Our starting design was a 121-residue nanobody against the YfcL protein from Oceanospirillales, lying across a largely helical face of the target.

The target sequence: MQPPAYNKRAQQLHFTLSEMEQTAPAEQLFALGYLIPQIELVAEHADIPDDADFDQVFETWLSQVFNEDDLSQEDRDEIHSVWHQARLATPR

The starting nanobody: QVQLVETGGGSVQAGDSLTLSCAASERISRFFYMGWYRQVPGKEREPVAALNIGSGITNYADSVEGRFTISRDNAKNTMYLRMSSLKPEDTAVYYCAALVRKSSTRIKVYWGQGTQVTVSS

A model of the two together, with the target as the first chain:
């Protein structure tokens, strides 16, 4: 059984975000509450090529949903900031 | 599709208490996140209190820590904000928000309409 490489990356990012949540200031909780389950749902249900870079797939997906959702600019900025922080804390 | 309705706002004196309610049209035990925000006209909306439904982690803005308490009653599909020791600086429109799964890959945010809290000195 060989899960796709993107699955491991998604699990690592999910773990990092879950650890961040335990000490997060209130200002980040919305972004964390959005990102944690969203990563899981995208990794499990989206049509992702086996050799895809999960970070790129997820960033593209975020850009699409930000065009469709009624998220404020402040919420979008916080989601991107928290996402970037998690990526830096989760080396490849 | 998810509706959130805030109630419990009003005008009170400094030092008083109020409890806000956020009633949801769906089972809140299935949400990912619920929170309270507030906004003064001309200023950006700010977080007040937050609850991760799955983990049970709660957090509060520094300005309300020790005075406000978020809670929920799953049987009533309602989240609460108990506000004590109210100050004029707490005057704002208070909104609740929820993050809800809407498809196999999508999570969406829903907001209530807001309820006014006014605290006089």
């Amino acid at each position: 059984m060989q899960p796709p490489a993107y699955n491991k990356r998604a699990q690592q990012l999910h773990f990092t975000l879950s650890e961040m949540e335990q000490t997060a200031p209130a200002e980040q909780l919305f972004a964390l509450g959005y990102l944690i389950p969203q990563i899981e749902l995208v990794a499990e249900h989206a049509d992702i090529p086996d050799d895809a870079d999960f970070d790129q797939v997820f960033e593209t997906w975020l850009s699409q949903v930000f065009n469709e959702d009624d998220l404020s600019q402040e919420d979008r900025d916080e989601i991107h900031s928290v996402w970037h922080q998690a990526r830096l804390a989760t080396p490849r | 599709q998810v509706q959130l309705v805030e109630t419990g706002g009003g005008s009170v004196q400094a030092g008083d208490s109020l409890t806000l309610s956020c009633a949801a049209s769906e089972r809140i035990s299935r949400f990912f996140y619920m929170g309270w925000y507030r906004q003064v006209p001309g200023k950006e909306r700010e977080p007040v209190a937050a609850l991760n439904i799955g983990s049970g982690i709660t957090n509060y803005a520094d300005s309300v820590e020790g005075r406000f308490t978020i809670s929920r009653d799953n049987a009533k599909n309602t989240m609460y904000l108990r506000m004590s020791s109210l100050k004029p600086e707490d005057t704002a429109v208070y909104y609740c928000a929820a993050l809800v799964r809407k498809s196999s890959t999508r999570i969406k945010v829903y907001w209530g309409q807001g309820t006014q809290v006014t605290v006089s000195s």

Numbering runs sequentially along each chain, with no antibody scheme. The binder's CDR2 sat near target E21, Q22 and L29, its CDR1 and framework covered target F30 and P37, and its CDR3 reached across to target W61 and the acidic pair E68 and D69. Every structure here, and every verdict on binding, was computed rather than measured.

We began with F32W/S55A/R106L. Binder F32 rested on target P37, S55 grazed target E21, and R106 lay against target W61 and V65 while forming salt bridges with E68 and D69. This mutant was predicted to lose much of its affinity. No reliable pose emerged. Removing a positive charge beside two acids was a plausible cause, though the bulkier tryptophan could also have mattered.

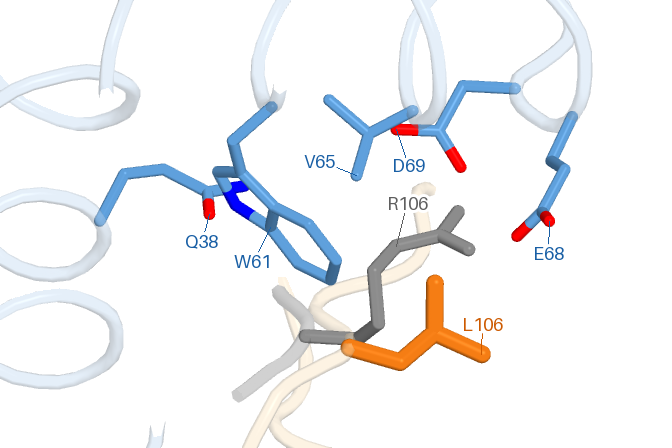
R106L near target W61, V65, E68 and D69, with the old side chain gray, the new one orange and target residues blue. Only one of the repeated predictions is pictured each time, with dashes for its possible hydrogen bonds; a bond that most other predictions lack is treated as absent in the text.

Next came F32N/N59D, changing the binder's contact with target P37 and a CDR2 asparagine that touched target L29 and hydrogen-bonded to the A24 backbone. This binder was expected to bind far less avidly than the starting design. It could not be placed with confidence. Asparagine offers proline little nonpolar surface, and aspartate cannot donate a hydrogen bond as asparagine does, so either might have hurt.

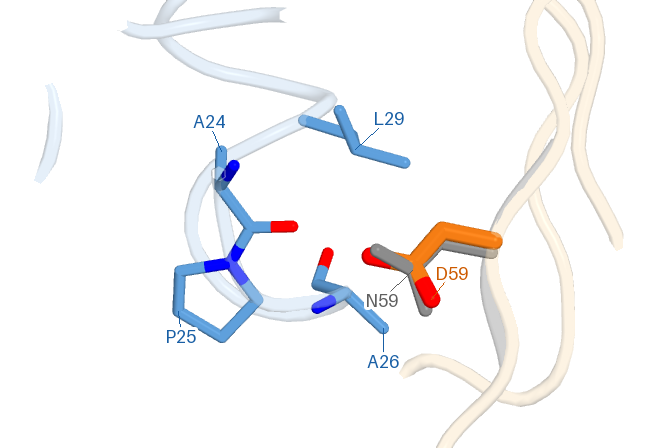
N59D beside target A24, P25, A26 and L29.

L99I/V109S altered CDR3, where L99 met target F30, G33 and Y34, and V109 met target F30 and L71. With these mutations, the target was predicted to find the binder a tighter partner, and both were carried forward. I99 kept the same neighbours. S109 stayed against F30 and hydrogen-bonded to target D69 through both backbone and side chain. Binder K108 gained a salt bridge to D69, although CDR2 lost some contacts. Better anchoring at D69 probably helped, but neither mutation was tested alone.

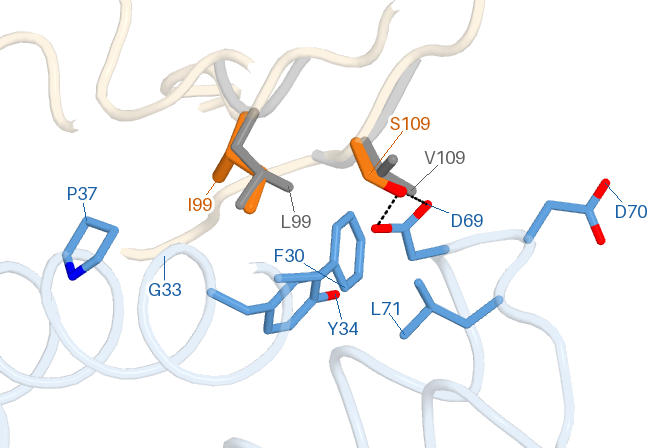
L99I/V109S among target F30, G33, Y34, D69 and L71.

In F32L/I107Y, the binder's F32 had been touching target P37 and L41, while I107 nestled among target Y34, P37 and Q38, its backbone bonded to Q38. Judged against the best design so far, the pair greatly diminished predicted binding. There was no trustworthy pose to inspect. Tyrosine may have been too large for the space that isoleucine filled.

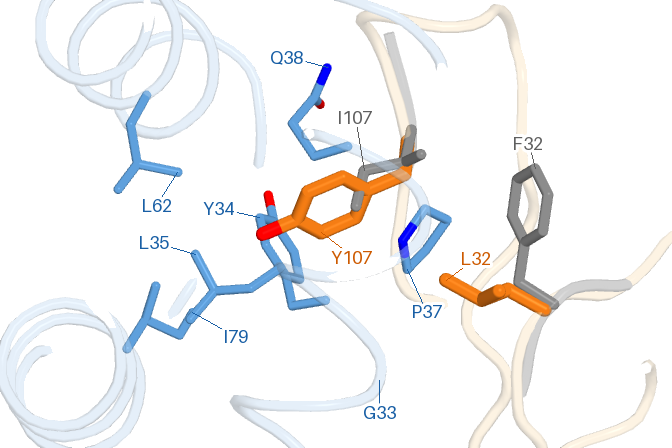
F32L/I107Y overlaid on the earlier design's pose, near target Y34, P37 and Q38.

R101I/S103N replaced an arginine that leaned on target L41 and hydrogen-bonded to H45, and a serine that only brushed L41. Here, modelled binding suffered badly. The complex had no dependable arrangement. Isoleucine has neither arginine's reach nor its polar tip, which may have contributed.

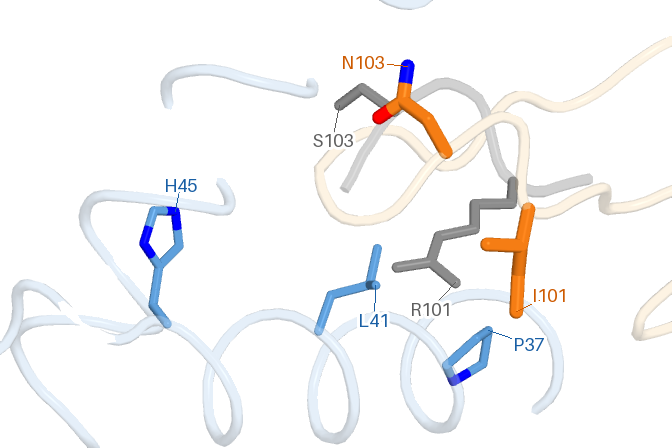
R101I/S103N beside target P37, L41 and H45.

Then came Y33N/I57L. In CDR1, Y33 covered target L29, F30 and G33; in CDR2, I57 by now only skimmed target E21 and Q22. With this pair, the predicted interaction was reinforced, and the mutant became the best design so far. L57 settled against E21 and Q22, while N33 touched only G33. Leucine's shape may have suited that edge better, but the contacts did not explain why losing the aromatic ring was tolerated.

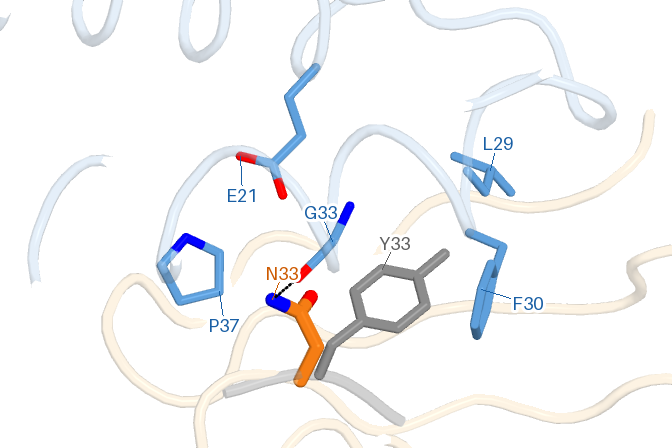
Y33N near target L29, F30 and G33.

I107L/S109G changed the binder's isoleucine at target Y34, P37 and Q38, and its serine at target F30 and D69. The mutant was predicted to lose affinity. L107 kept its neighbours but lost the backbone bond to Q38, and G109 held no lasting contact. Binder R45 also lost its salt bridge to target D75. Loosening two anchors of CDR3 together probably accounted for the decline.

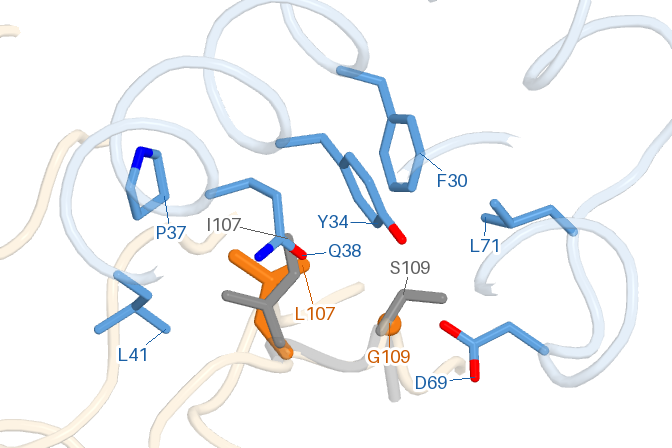
I107L/S109G among target F30, Y34, P37, Q38 and D69.

N33Y/S104P/R106K came next. Binder N33 touched target G33, S104 lay at the fringe of target L41 and H45, and R106 engaged target Q64, V65 and E68. This binder was expected to bind far less avidly than the best design so far. Y33 recovered its old contacts and P104 stayed peripheral, but K106 made no salt bridge, and binder R101 let go of L41 and H45. CDR3 seemed to have slipped, though no single mutation could be blamed.

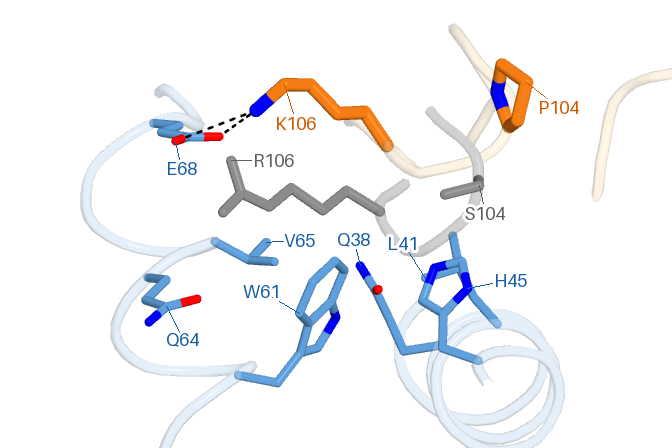
S104P and R106K near target L41, H45, Q64, V65 and E68.

In N59D/S104G, the binder's asparagine had been touching target L29 and bonding to the backbone of E21, while the serine made only glancing contact with target L41 and H45. The target was predicted to find this a much looser partner. No convincing pose was found. Aspartate would bring negative charge close to E21, and glycine may have made the loop floppier.

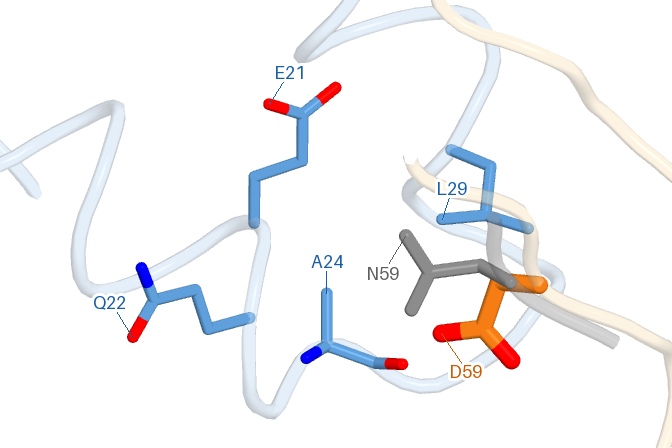
N59D with target E21, Q22, A24 and L29.

N33T/N59S exchanged the binder's asparagines at target G33 and at target E21 and L29. Against the best design so far, it conferred sharply diminished binding in the model. T33 added a hydrogen bond to the G33 backbone, while S59 kept L29 but lost the bond to E21. Serine was perhaps too short, although one bond traded for another hardly explained so large a drop.

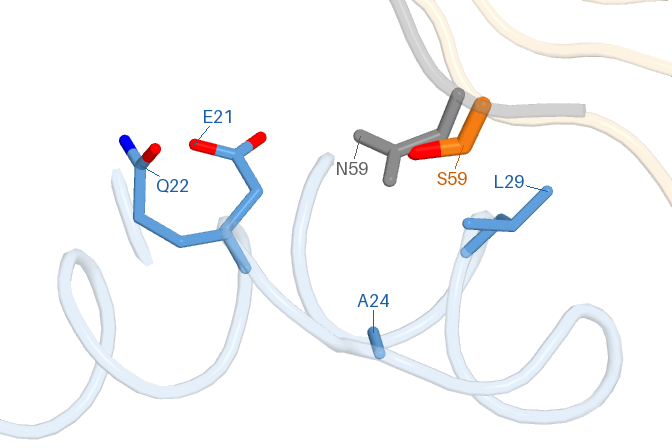
N59S with target E21, Q22, A24 and L29.

S104P/T105V/R106K rewrote three consecutive CDR3 residues. S104 was marginal, T105 sat against target H45, A46 and W61 with backbone bonds to Q38 and W61, and R106 engaged target Q64, V65 and E68. Predicted binding improved, and all three were carried forward. V105 kept the Q38 bond and added target V42, while K106 lay along W61, V65 and E68, retaining the salt bridge. P104 remained at the edge. The same proline and lysine had fared poorly alongside Y33 and T105, so context mattered; plausibly, valine suited this mostly nonpolar pocket and helped seat the loop.

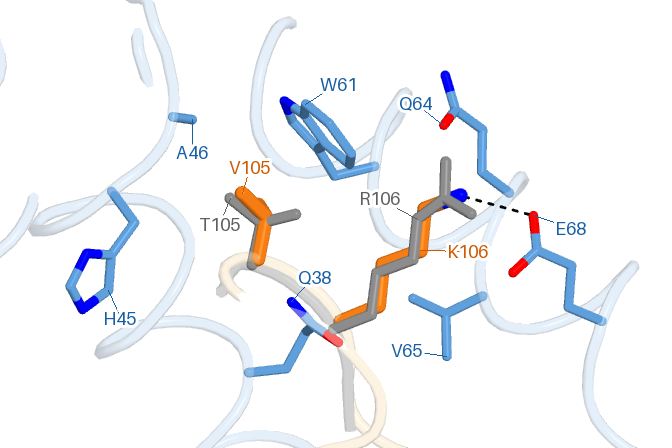
T105V and R106K among target Q38, H45, A46, W61, V65 and E68.

P104L/S109K replaced that peripheral proline and the serine touching target F30 and bonded to D69. With these mutations, the modelled interaction was severely undermined. No pose could be trusted. Lysine might seem a natural partner for D69, but it may have been too long for this spot, and the loop also lost proline's rigidity.

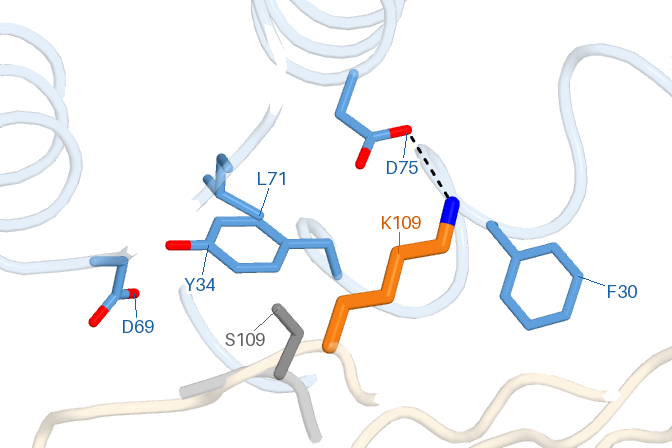
S109K near target F30, Y34, D69 and L71.

N59D/I99V/K102R touched three sites: N59 at target E21 and L29, I99 against target F30 and Y34, and K102, salt-bridged to target E68. The mutant was predicted to lose a great deal of affinity. Its placement was uncertain. Every mutant containing N59D had now behaved this way, which suggested that an acid near E21 was unwelcome, although it was never tested alone.

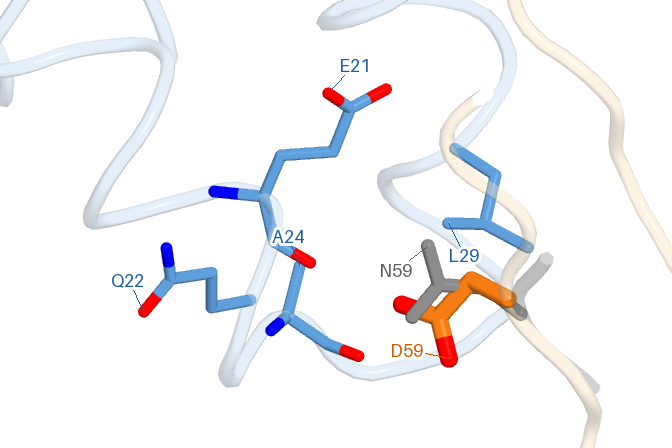
N59D near target E21, Q22, A24 and L29.

In V105T/K108R, the binder's valine had filled the pocket of target V42, H45, A46 and W61, and the lysine had paired with target D69. This binder was expected to bind much less avidly than the best design so far. T105 largely withdrew and lost the Q38 backbone bond, R108 shifted its salt bridge to target E68, and binder K106 left W61. Threonine had occupied this pocket in earlier designs, so its polarity was probably only part of the story.

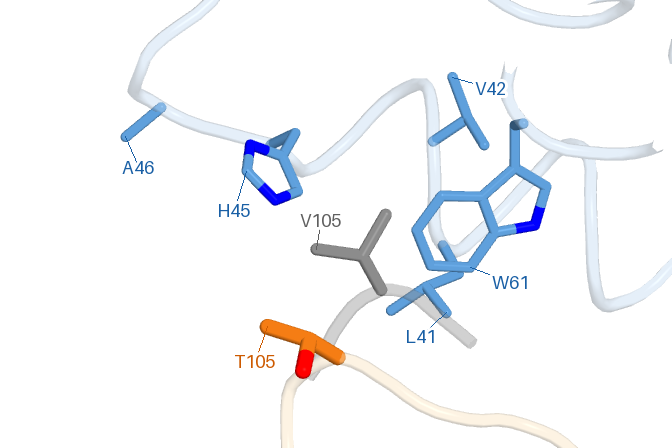
V105T beside target L41, V42, H45, A46 and W61.

L57G/S109L changed the binder's leucine against target E21 and Q22, along with the serine at target F30 and D69. The target was predicted to find this a far looser partner. The model gave no credible complex. Glycine would leave CDR2 with less contact surface, and leucine has no hydroxyl to offer D69.

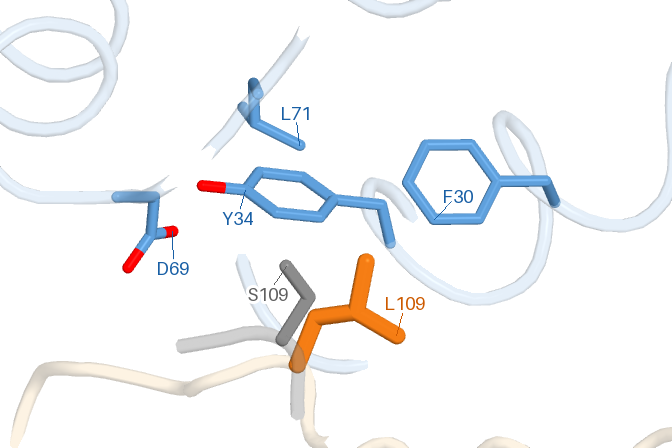
S109L near target F30, Y34, D69 and L71.

L57Q/N59L/S109A revisited those two positions and added binder N59, which bonded to the target's E21 backbone and touched L29. Judged against the best design so far, it diminished predicted binding. Q57 found no stable partner, L59 kept only L29, and A109 kept only F30. Binder N52 also lost its hydrogen bond to E21. Nonpolar contact apparently could not make up for the missing hydrogen bonds.

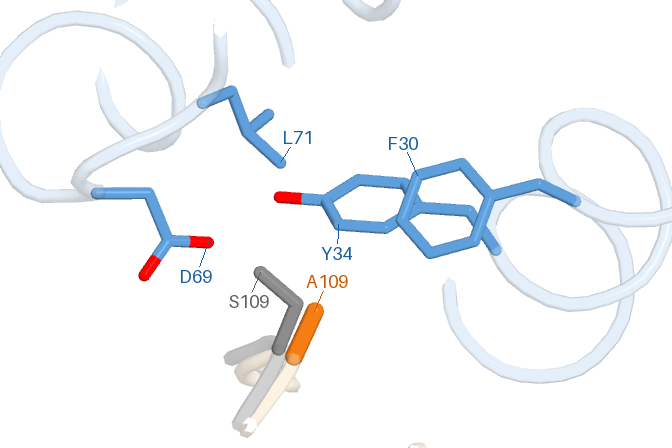
S109A near target F30, Y34, D69 and L71.

K102D/K106E reversed the charges of two binder lysines paired with target E68, of which K106 also lay along W61 and V65. Computed binding suffered heavily. D102 made no persistent contact, E106 faced the like charge of E68, and binder V105 lost its bond to target Q38. Replacing attraction with repulsion was the likely reason.

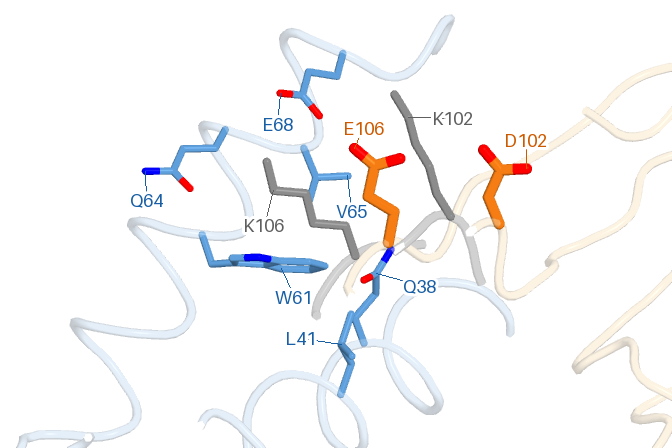
K102D/K106E near target W61, V65 and E68.

V105A/I107M altered the two binder residues whose backbones bonded to target Q38, one seated by V42 and W61, the other by Y34 and P37. The predicted interaction was greatly undermined. No well-defined pose remained. Alanine would underfill its pocket, and flexible methionine may have been a poor substitute for branched isoleucine.

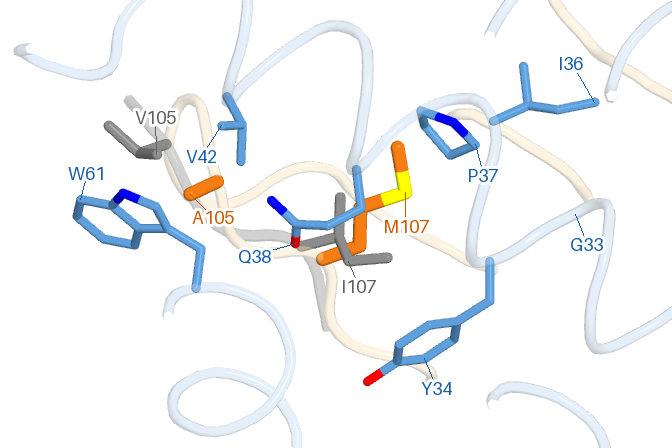
V105A/I107M overlaid on the earlier design's pose, near target Y34, P37, Q38, V42 and W61.

F32L/K102Q/K106R changed the binder's phenylalanine on target P37 and L41, and both lysines paired with target E68. This mutant was predicted to lose much of its affinity. L32 reached only P37, Q102 had no steady partner, R106 merely brushed L41 and E68, and binder V105 lost its Q38 bond. Arginine had worked at 106 earlier, so the combination probably unseated the loop.

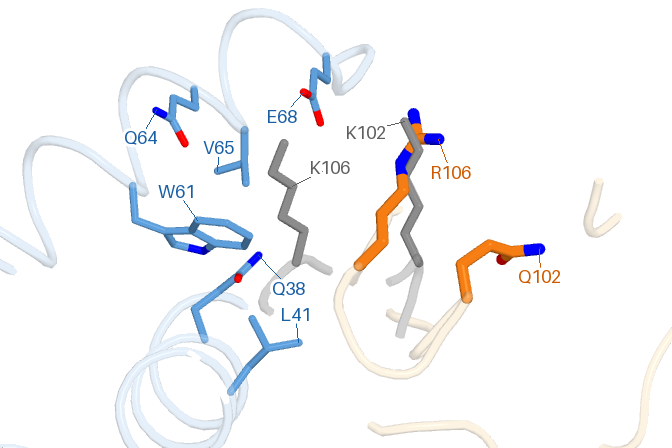
K102Q and K106R near target L41, W61, V65 and E68.

The best design overall was therefore the one reached with S104P/T105V/R106K. It carried Y33N/I57L/L99I/S104P/T105V/R106K/V109S, had a confidently modelled interface, and was predicted to bind far better than the start.

Its sequence: QVQLVETGGGSVQAGDSLTLSCAASERISRFFNMGWYRQVPGKEREPVAALNIGSGLTNYADSVEGRFTISRDNAKNTMYLRMSSLKPEDTAVYYCAAIVRKSPVKIKSYWGQGTQVTVSS

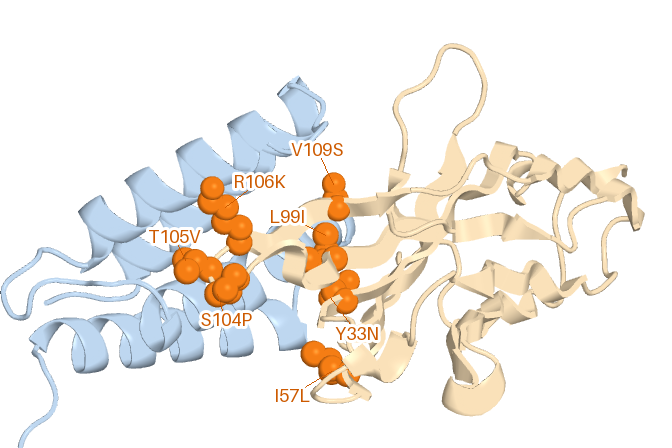
The whole final complex, with the target pale blue, the binder pale orange and side chains that differ from the start as orange spheres.

So what did this target want? The predictions favored a CDR3 with branched, nonpolar side chains: isoleucine at binder 99 against target F30 and Y34, valine at 105 in the pocket by V42 and W61, and isoleucine at 107 over P37, with the backbones of 105 and 107 bonded to Q38. They favored lysines at binder 102, 106 and 108 facing target E68 and D69, and a small hydrogen-bonding serine at 109. Around that core, the preferred binder had F32 and R101 on target L41, a compact N33 at G33, and N52, L57 and N59 holding the region around E21.

The predictions disfavored acids facing target E21 or E68, extra bulk at binder 107 or 109, replacement of F32, and combinations that cost the hydrogen bonds to Q38 or D69. Because mutations always came in groups, these remained inferences about residues working together.